Substitutions in a minibinder against a mechanosensitive ion channel family protein

The site posed a mixed chemical problem. It combined nonpolar side chains on a helix and neighbouring strands with loops carrying polar and acidic groups, so a binder had to cover the greasy surface without leaving those groups stripped of water and unpaired. The target was a mechanosensitive ion channel family protein from unclassified Acaryochloridaceae, possibly a single domain of it. All structures and effects on binding were computed, and are best read as plausible estimates rather than measurements.

Target sequence: MPNTIVFTSPVQVLTGRPQPVTDWAIGVDYNTPLPMARETLVRAIQEIEGIYPDPEPKVEVSGCGDSAIDGVVRYWRAPQRVETRRIQTQAAMALKQACDRNHISIPYPIRPV

Starting binder, 63 residues: NLSGVSSDFLEMLLEIMVMMLKKGISKEKLRKFLKDNVKYVGYKVSDKEAERQVEIAIKRLNQ

The two are predicted to dock like this:
């Protein structure tokens, strides 16, 4: 019986399990307007198949470095191992390409946390 | 003039400015950071108001 028929499985059993989440560390140059960076990064992630629209991807400042404001991009994704690897590759490419297109300087490589 | 800027957004900018001060980033760069971020959301900040906000961040650092 597939999990799509769940009237006998209480919601609290399902809601007690975390959705798989992935974090990316990304720094933006101090000259980057933060609302622009947030919009750019969230949109890039949302275009990837298999990333959940709810909860919406998050971008948060984690600190400041010598040359960059340090940030974390967080998204929720499908749990399958094959999807995880594809989404991870596509996220790295999408974040980099979106920054390039929008002239957002990222002084160090984007990396998974 | 910062009167139209969201207070949550300004608070976030001030918190980041405190972190920048801890890293030794110059007051001039803090003023530019504030002005650029506020300009992006449609507002202009005078040099004097930007300096006032940097002074607020300095006071927070010293708490």
């Amino acid at each position: 019986m597939p999990n799509t028929i769940v009237f006998t499985s209480p919601v609290q059993v399902l809601t007690g399990r975390p959705q798989p989440v992935t974090d990316w560390a990304i720094g933006v140059d101090y000259n980057t307007p933060l609302p622009m960076a947030r919009e750019t990064l969230v949109r890039a992630i949302q275009e990837i198949e298999g990333i959940y629209p709810d909860p919406e991807p998050k971008v948060e400042v984690s600190g400041c470095g010598d040359s960059a404001i340090d940030g974390v991009v967080r998204y929720w994704r499908a749990p399958q191992r094959v999807e995880t690897r594809r989404i991870q590759t596509q996220a790295a490419m999408a974040l980099k390409q979106a920054c390039d297109r929008n002239h957002i300087s990222i002084p160090y490589p984007i990396r998974p946390v | 003039n910062l009167s139209g800027v969201s207070s949550d957004f300004l608070e976030m900018l001030l918190e980041i400015m405190v972190m920048m001060l801890k890293k030794g980033i110059s007051k001039e760069k803090l003023r530019k950071f504030l002005k650029d971020n506020v300009k992006y959301v449609g507002y202009k900040v005078s040099d004097k108001e930007a300096e006032r906000q940097v002074e607020i961040a300095i006071k927070r650092l010293n708490q």

In the starting model, the binder's first helix lay against target Leu34, Pro35, Tyr30 and the stretch from Val61 to Asp66. Its second helix ran along target Asn31 to Glu39 and also reached Ile69. Each round altered the current lead and was judged against it.

Round 1. M20P was predicted to be strongly deleterious. Met20, in the binder's first helix, had packed against target Tyr30, and the variant could not be placed on the target with confidence. Proline lacks a backbone amide hydrogen and has little reach, so it probably disturbed the helix as well as giving up that contact.

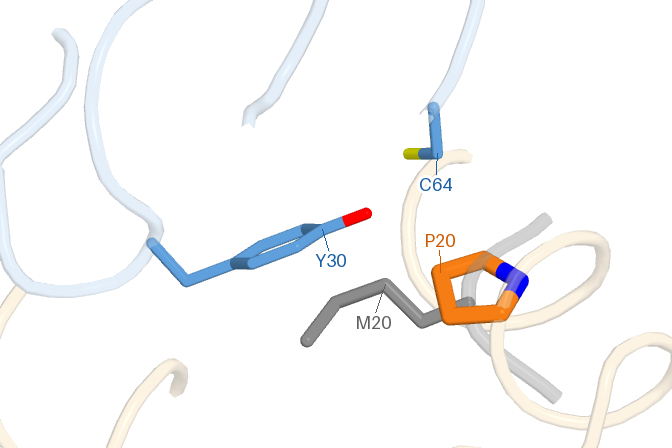
M20P, laid onto the earlier design's pose near target Tyr30 and Cys64, with the old side chain in gray, the new one in orange and target residues in blue. Throughout, dashed lines are the polar contacts of just the one model drawn; the description keeps to bonds found in a majority of the models.

Round 2. With K32F, computed binding went down. Lys32, in the binder's second helix, had hydrogen-bonded to target Asn31, whereas the phenylalanine made no lasting contact. A large nonpolar ring may have been poorly suited to this polar edge, although the lost bond was not necessarily the cause.

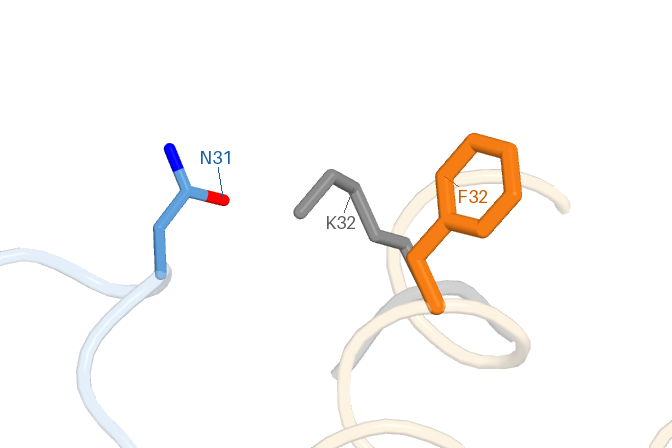
K32F beside target Asn31.

Round 3. M12N, I16M and K23E together sharply reduced predicted binding, and no reliable pose emerged. In the binder's first helix, Met12 had packed on target Leu34 and Ile16 on Val61, while Lys23 had lain against Cys64 and Gly65 and formed a salt bridge with Asp66. A polar amide next to leucine and an acid facing an acid were both plausible liabilities, but their effects could not be separated from that of I16M.

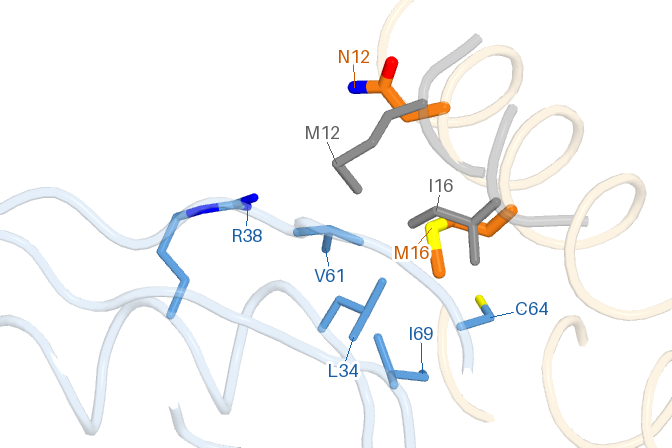
I16M and M12N with target Leu34, Arg38, Val61, Cys64 and Ile69.

Round 4. The pair F33I and Y40W, both in the second helix, was predicted to be highly deleterious. Binder Phe33 had packed on target Leu34 and Ile69, but isoleucine only grazed Tyr30 and Asn31. Tryptophan kept the contacts of binder Tyr40 with target Pro33, Pro35 and Met36 but, lacking the hydroxyl, did not keep the hydrogen bond to Glu39. Elsewhere, binder Met20 reached target Ile69, and Lys32 lost its bond to Asn31. Either substitution could have been responsible.

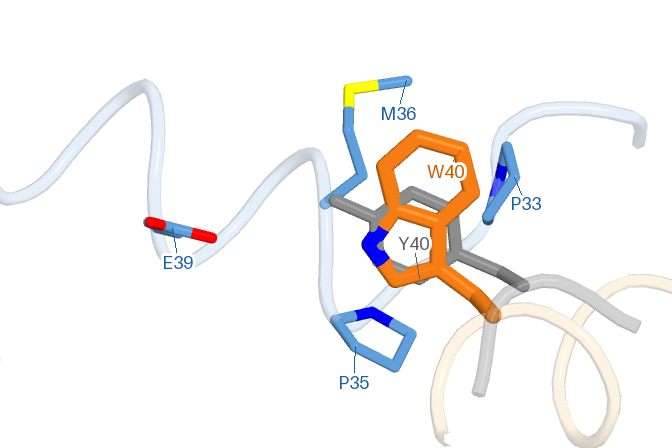
Y40W with target Pro33, Pro35, Met36 and Glu39.

Round 5. Computed binding fell steeply with M12I, M20Y and D36W, which left the pose uncertain. Binder Met12 and Met20 had contacted target Leu34 and Tyr30, respectively, while Asp36 in the second helix had only brushed Asn31 and Pro33. Two bulky rings and a β-branched side chain may have been hard to accommodate, but none was tested alone.

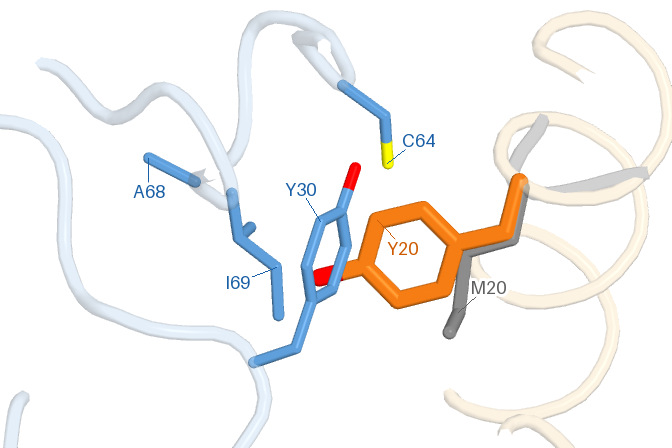
M20Y, laid onto the earlier design's pose, with target Tyr30, Cys64, Ala68 and Ile69.

Round 6. Y40H alone greatly reduced predicted binding and gave no dependable pose. Binder Tyr40 had both covered target Pro33, Pro35 and Met36 and hydrogen-bonded to Glu39. Histidine is shorter and more polar, and presumably could not do both jobs. With round 4, this suggested that an aromatic ring was not sufficient in itself.

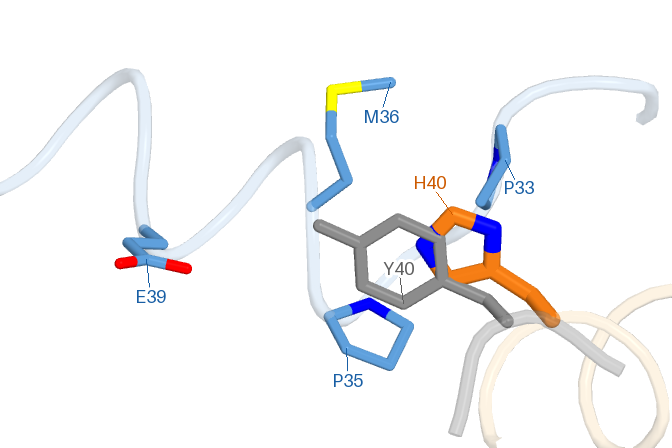
Y40H with target Pro33, Pro35, Met36 and Glu39.

Round 7. Combining F9I with V41F was predicted to be very deleterious. Binder Phe9 and Val41, one from each helix, had both packed against target Pro35, and the variant had no confidently modelled position. Moving the aromatic bulk from one helix to the other may have spoiled the fit around the proline, even though both positions stayed nonpolar.

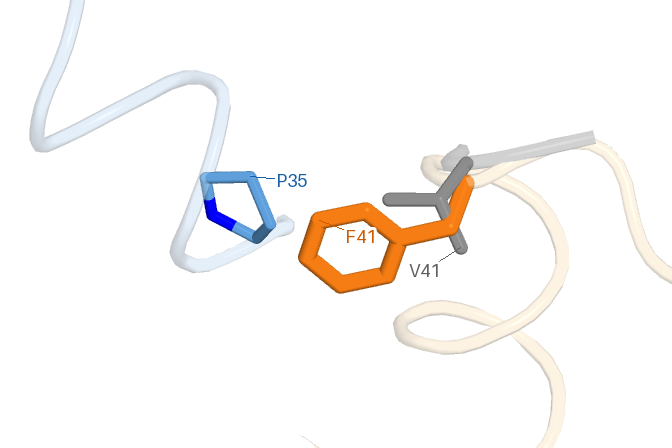
V41F, laid onto the earlier design's pose, beside target Pro35.

Round 8. I25K improved predicted binding and was carried forward. Ile25, in the loop between the binder's first two helices, had packed on target Tyr30. Lysine kept that contact and added a hydrogen bond to the backbone of target Asp66. Its methylene chain could apparently stand in for isoleucine while its amine reached a polar partner, and the positive charge may also have suited this acidic loop.

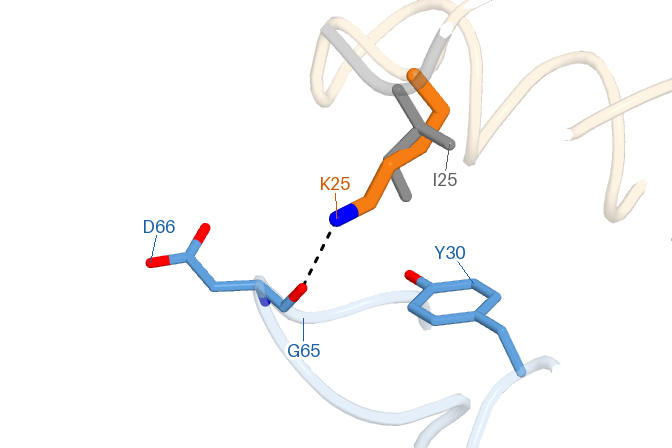
I25K with target Tyr30, Gly65 and Asp66.

Round 9. N37M sent computed binding far down, with no trustworthy pose. Asn37, in the binder's second helix, had packed on target Pro33 and hydrogen-bonded to the backbone of Leu34. Methionine has no amide to offer, and would probably have covered that backbone group without satisfying it.

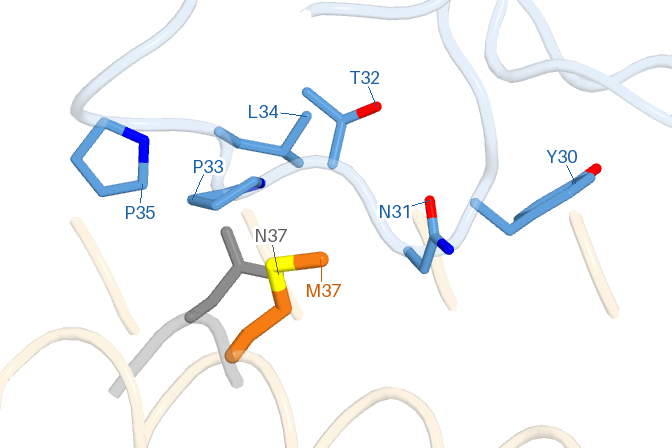
N37M with target residues Tyr30 through Pro35.

Round 10. D36N with K39A was predicted to be beneficial, and the pair entered the current lead. Both lay in the binder's second helix. Asn36, like the aspartate before it, made only glancing contact with target Asn31 and Pro33, and neither lysine nor alanine at binder position 39 engaged the target steadily. The contacts did not explain the gain. Removing an acid near the interface and adding a helix-favoring alanine were both possible contributors.

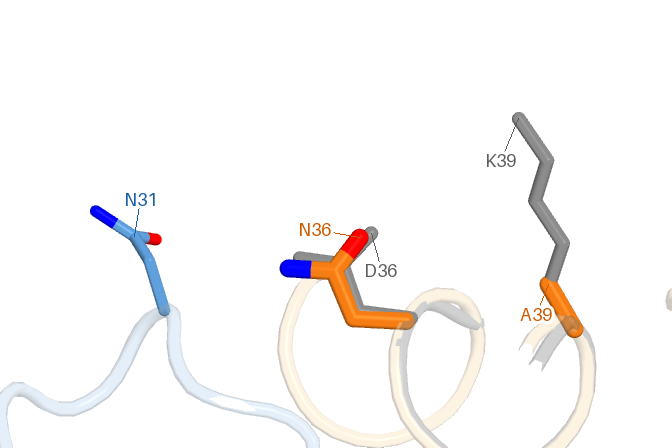
D36N and K39A near target Asn31, with the old binder laid onto the new pose.

Round 11. Predicted binding was much reduced by F33A. Binder Phe33 had packed against target Leu34 and Ile69, whereas alanine merely skimmed Tyr30. New packing between binder Lys32 and target Asn31 did not compensate. This single substitution, consistent with the loss of the same contacts in round 4, suggested that a large nonpolar side chain was needed to span the two target residues.

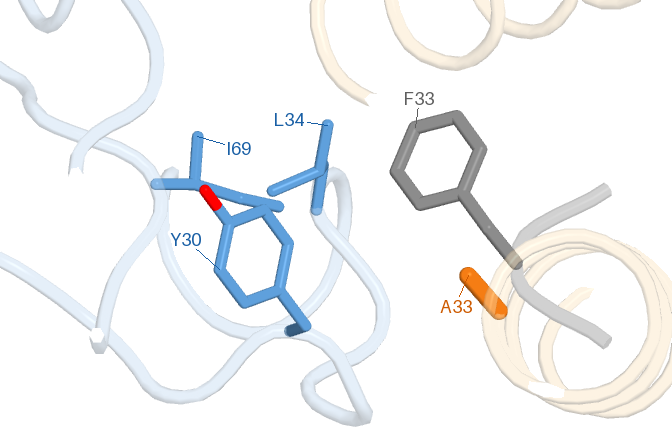
F33A with target Tyr30, Leu34 and Ile69.

Round 12. Computed binding went up with M12Y, K32T and V41I, and all three were retained. Binder Tyr12 packed on target Leu34, as methionine had. Thr32 gave up the hydrogen bond to target Asn31 and hardly reached it, and Ile41 touched Pro35 more lightly than valine had. Binder Lys23 gained packing against target Asp66. The broader tyrosine ring may have covered the leucine better, but no single substitution could be credited. The bond from position 32 was evidently dispensable here, which suggested that the cost in round 2 came partly from phenylalanine itself.

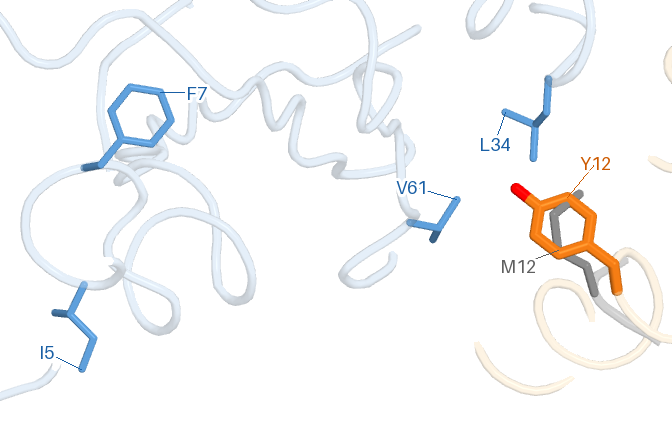
M12Y with target Ile5, Phe7, Leu34 and Val61.

Round 13. I16L and K25N were together predicted to be strongly deleterious. Binder Leu16 still packed on target Val61, but Asn25 scarcely reached Tyr30 and lacked the bond to the Asp66 backbone. Binder Tyr12 also lost its packing on target Leu34, and Lys23 its packing on Gly65 and Asp66, although Met20 gained Cys64. Asparagine was probably too short to replace lysine, and leucine's different branching may have shifted the first helix.

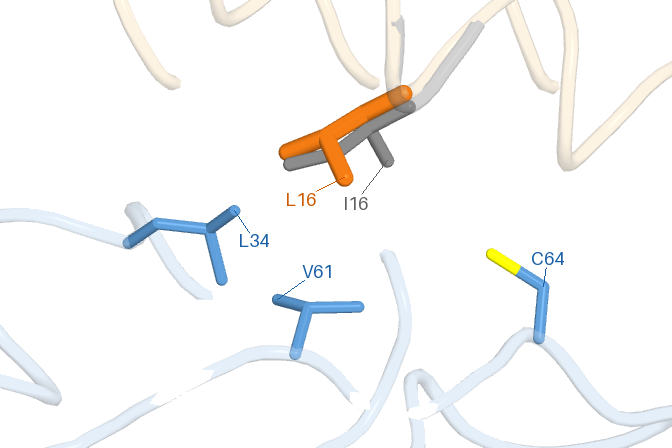
I16L with target Leu34, Val61 and Cys64.

Round 14. D8E left predicted binding essentially unchanged and was not adopted. Neither acid at this position in the binder's first helix held a contact with the target, so an extra methylene with the same charge presumably had little to affect.

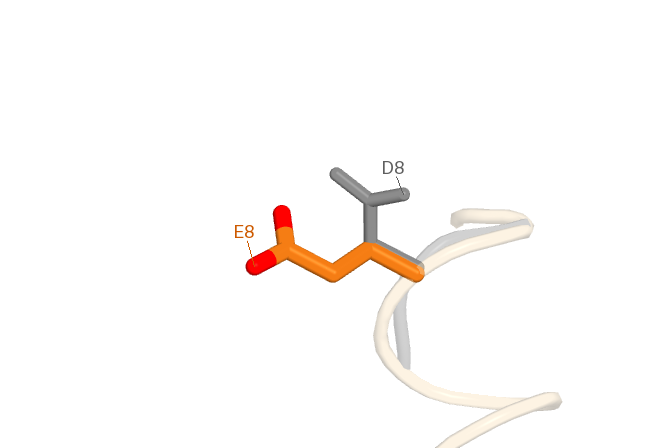
D8E, with no target residue close enough to be drawn.

Round 15. Predicted binding was reduced by I16V, K25F and N36D. Binder Val16 kept the contact with target Val61, and Phe25 packed on Tyr30 but could not bond to the Asp66 backbone. In the current lead, binder Asn36 had come to hydrogen-bond with the backbone of target Asn31, whereas aspartate only grazed Pro33. Binder Met19 and Ile41 gained packing on target Val61 and Pro35, respectively, while Phe33 lost Ile69. The missing backbone bonds offered a likely explanation, though the smaller valine may have contributed.

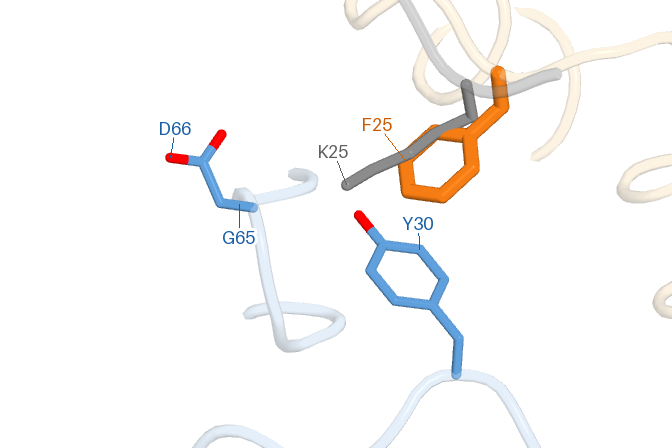
K25F with target Tyr30, Gly65 and Asp66.

Round 16. M20F lowered computed binding substantially. The ring kept the binder's contact with target Tyr30 and extended it to Cys64 and Ile69. Binder Met19 also gained packing on target Val61, and Lys25 a hydrogen bond to the Gly65 backbone. However, binder Lys23 lost both its packing and its salt bridge with target Asp66. The rigid ring may have displaced that pairing where flexible methionine had allowed it, so wider nonpolar contact did not amount to a better fit.

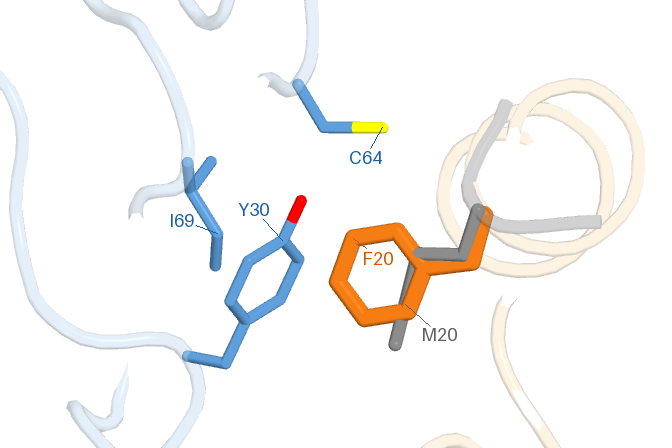
M20F with target Tyr30, Cys64 and Ile69.

Round 17. M20Y combined with N37Y was predicted to be severely deleterious, and the binder could not be positioned reliably. The substitutions replaced binder Met20, which had packed on target Tyr30, and Asn37, which had contacted Pro33 and bonded to the Leu34 backbone. Both positions had resisted other replacements, so either tyrosine might have been too bulky.

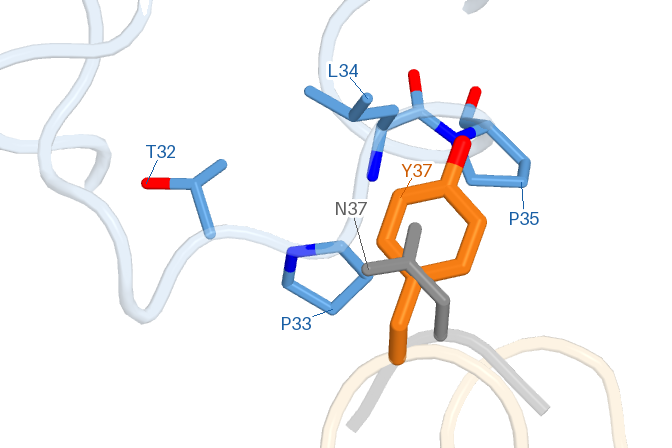
N37Y, laid onto the earlier design's pose, with target Thr32, Pro33, Leu34 and Pro35.

The best design overall was the one from round 12, carrying M12Y, I25K, K32T, D36N, K39A and V41I. Its predicted binding was greatly improved over the start, and its interface was modelled with confidence.

Final binder: NLSGVSSDFLEYLLEIMVMMLKKGKSKEKLRTFLKNNVAYIGYKVSDKEAERQVEIAIKRLNQ

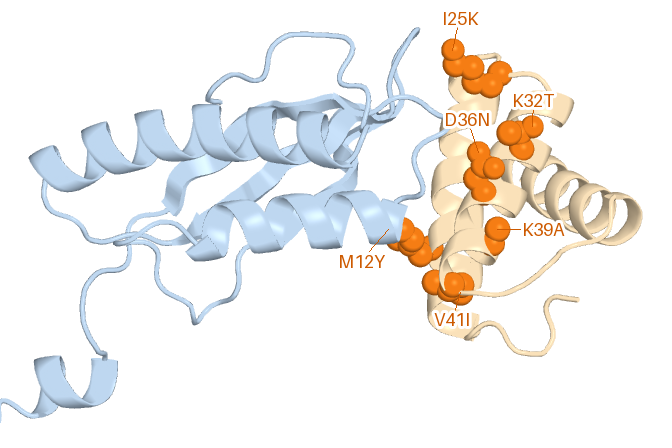
The whole final complex, with the target in pale blue, the binder in pale orange and the side chains that differ from the start as orange spheres.

For this target, the predictions favored a closely fitted nonpolar centre with specific polar partners around it. Single substitutions supported a large hydrophobic ring at binder position 33 against target Leu34 and Ile69, and a flexible methionine at 20 against Tyr30. They also supported tyrosine at 40, covering Pro33, Pro35 and Met36 while bonding to Glu39, asparagine at 37 for the Leu34 backbone, and lysine at 25, reaching past Tyr30 to the Asp66 backbone.

Less directly, the models favored binder Lys23 paired with target Asp66 and a neutral amide at binder position 36 beside the Asn31 backbone. Binder Phe9, Tyr12, Ile16 and Met19 completed the packing on target Pro35, Leu34, Val61 and Gly63–Cys64, respectively, although none was varied alone. The predictions argued against proline or aromatic rings at binder position 20, a smaller residue at 33, phenylalanine at 32 and, more tentatively, an acid at 23. They also disfavored adding bulk at the expense of the polar contacts made by binder positions 23, 25, 37 and 40.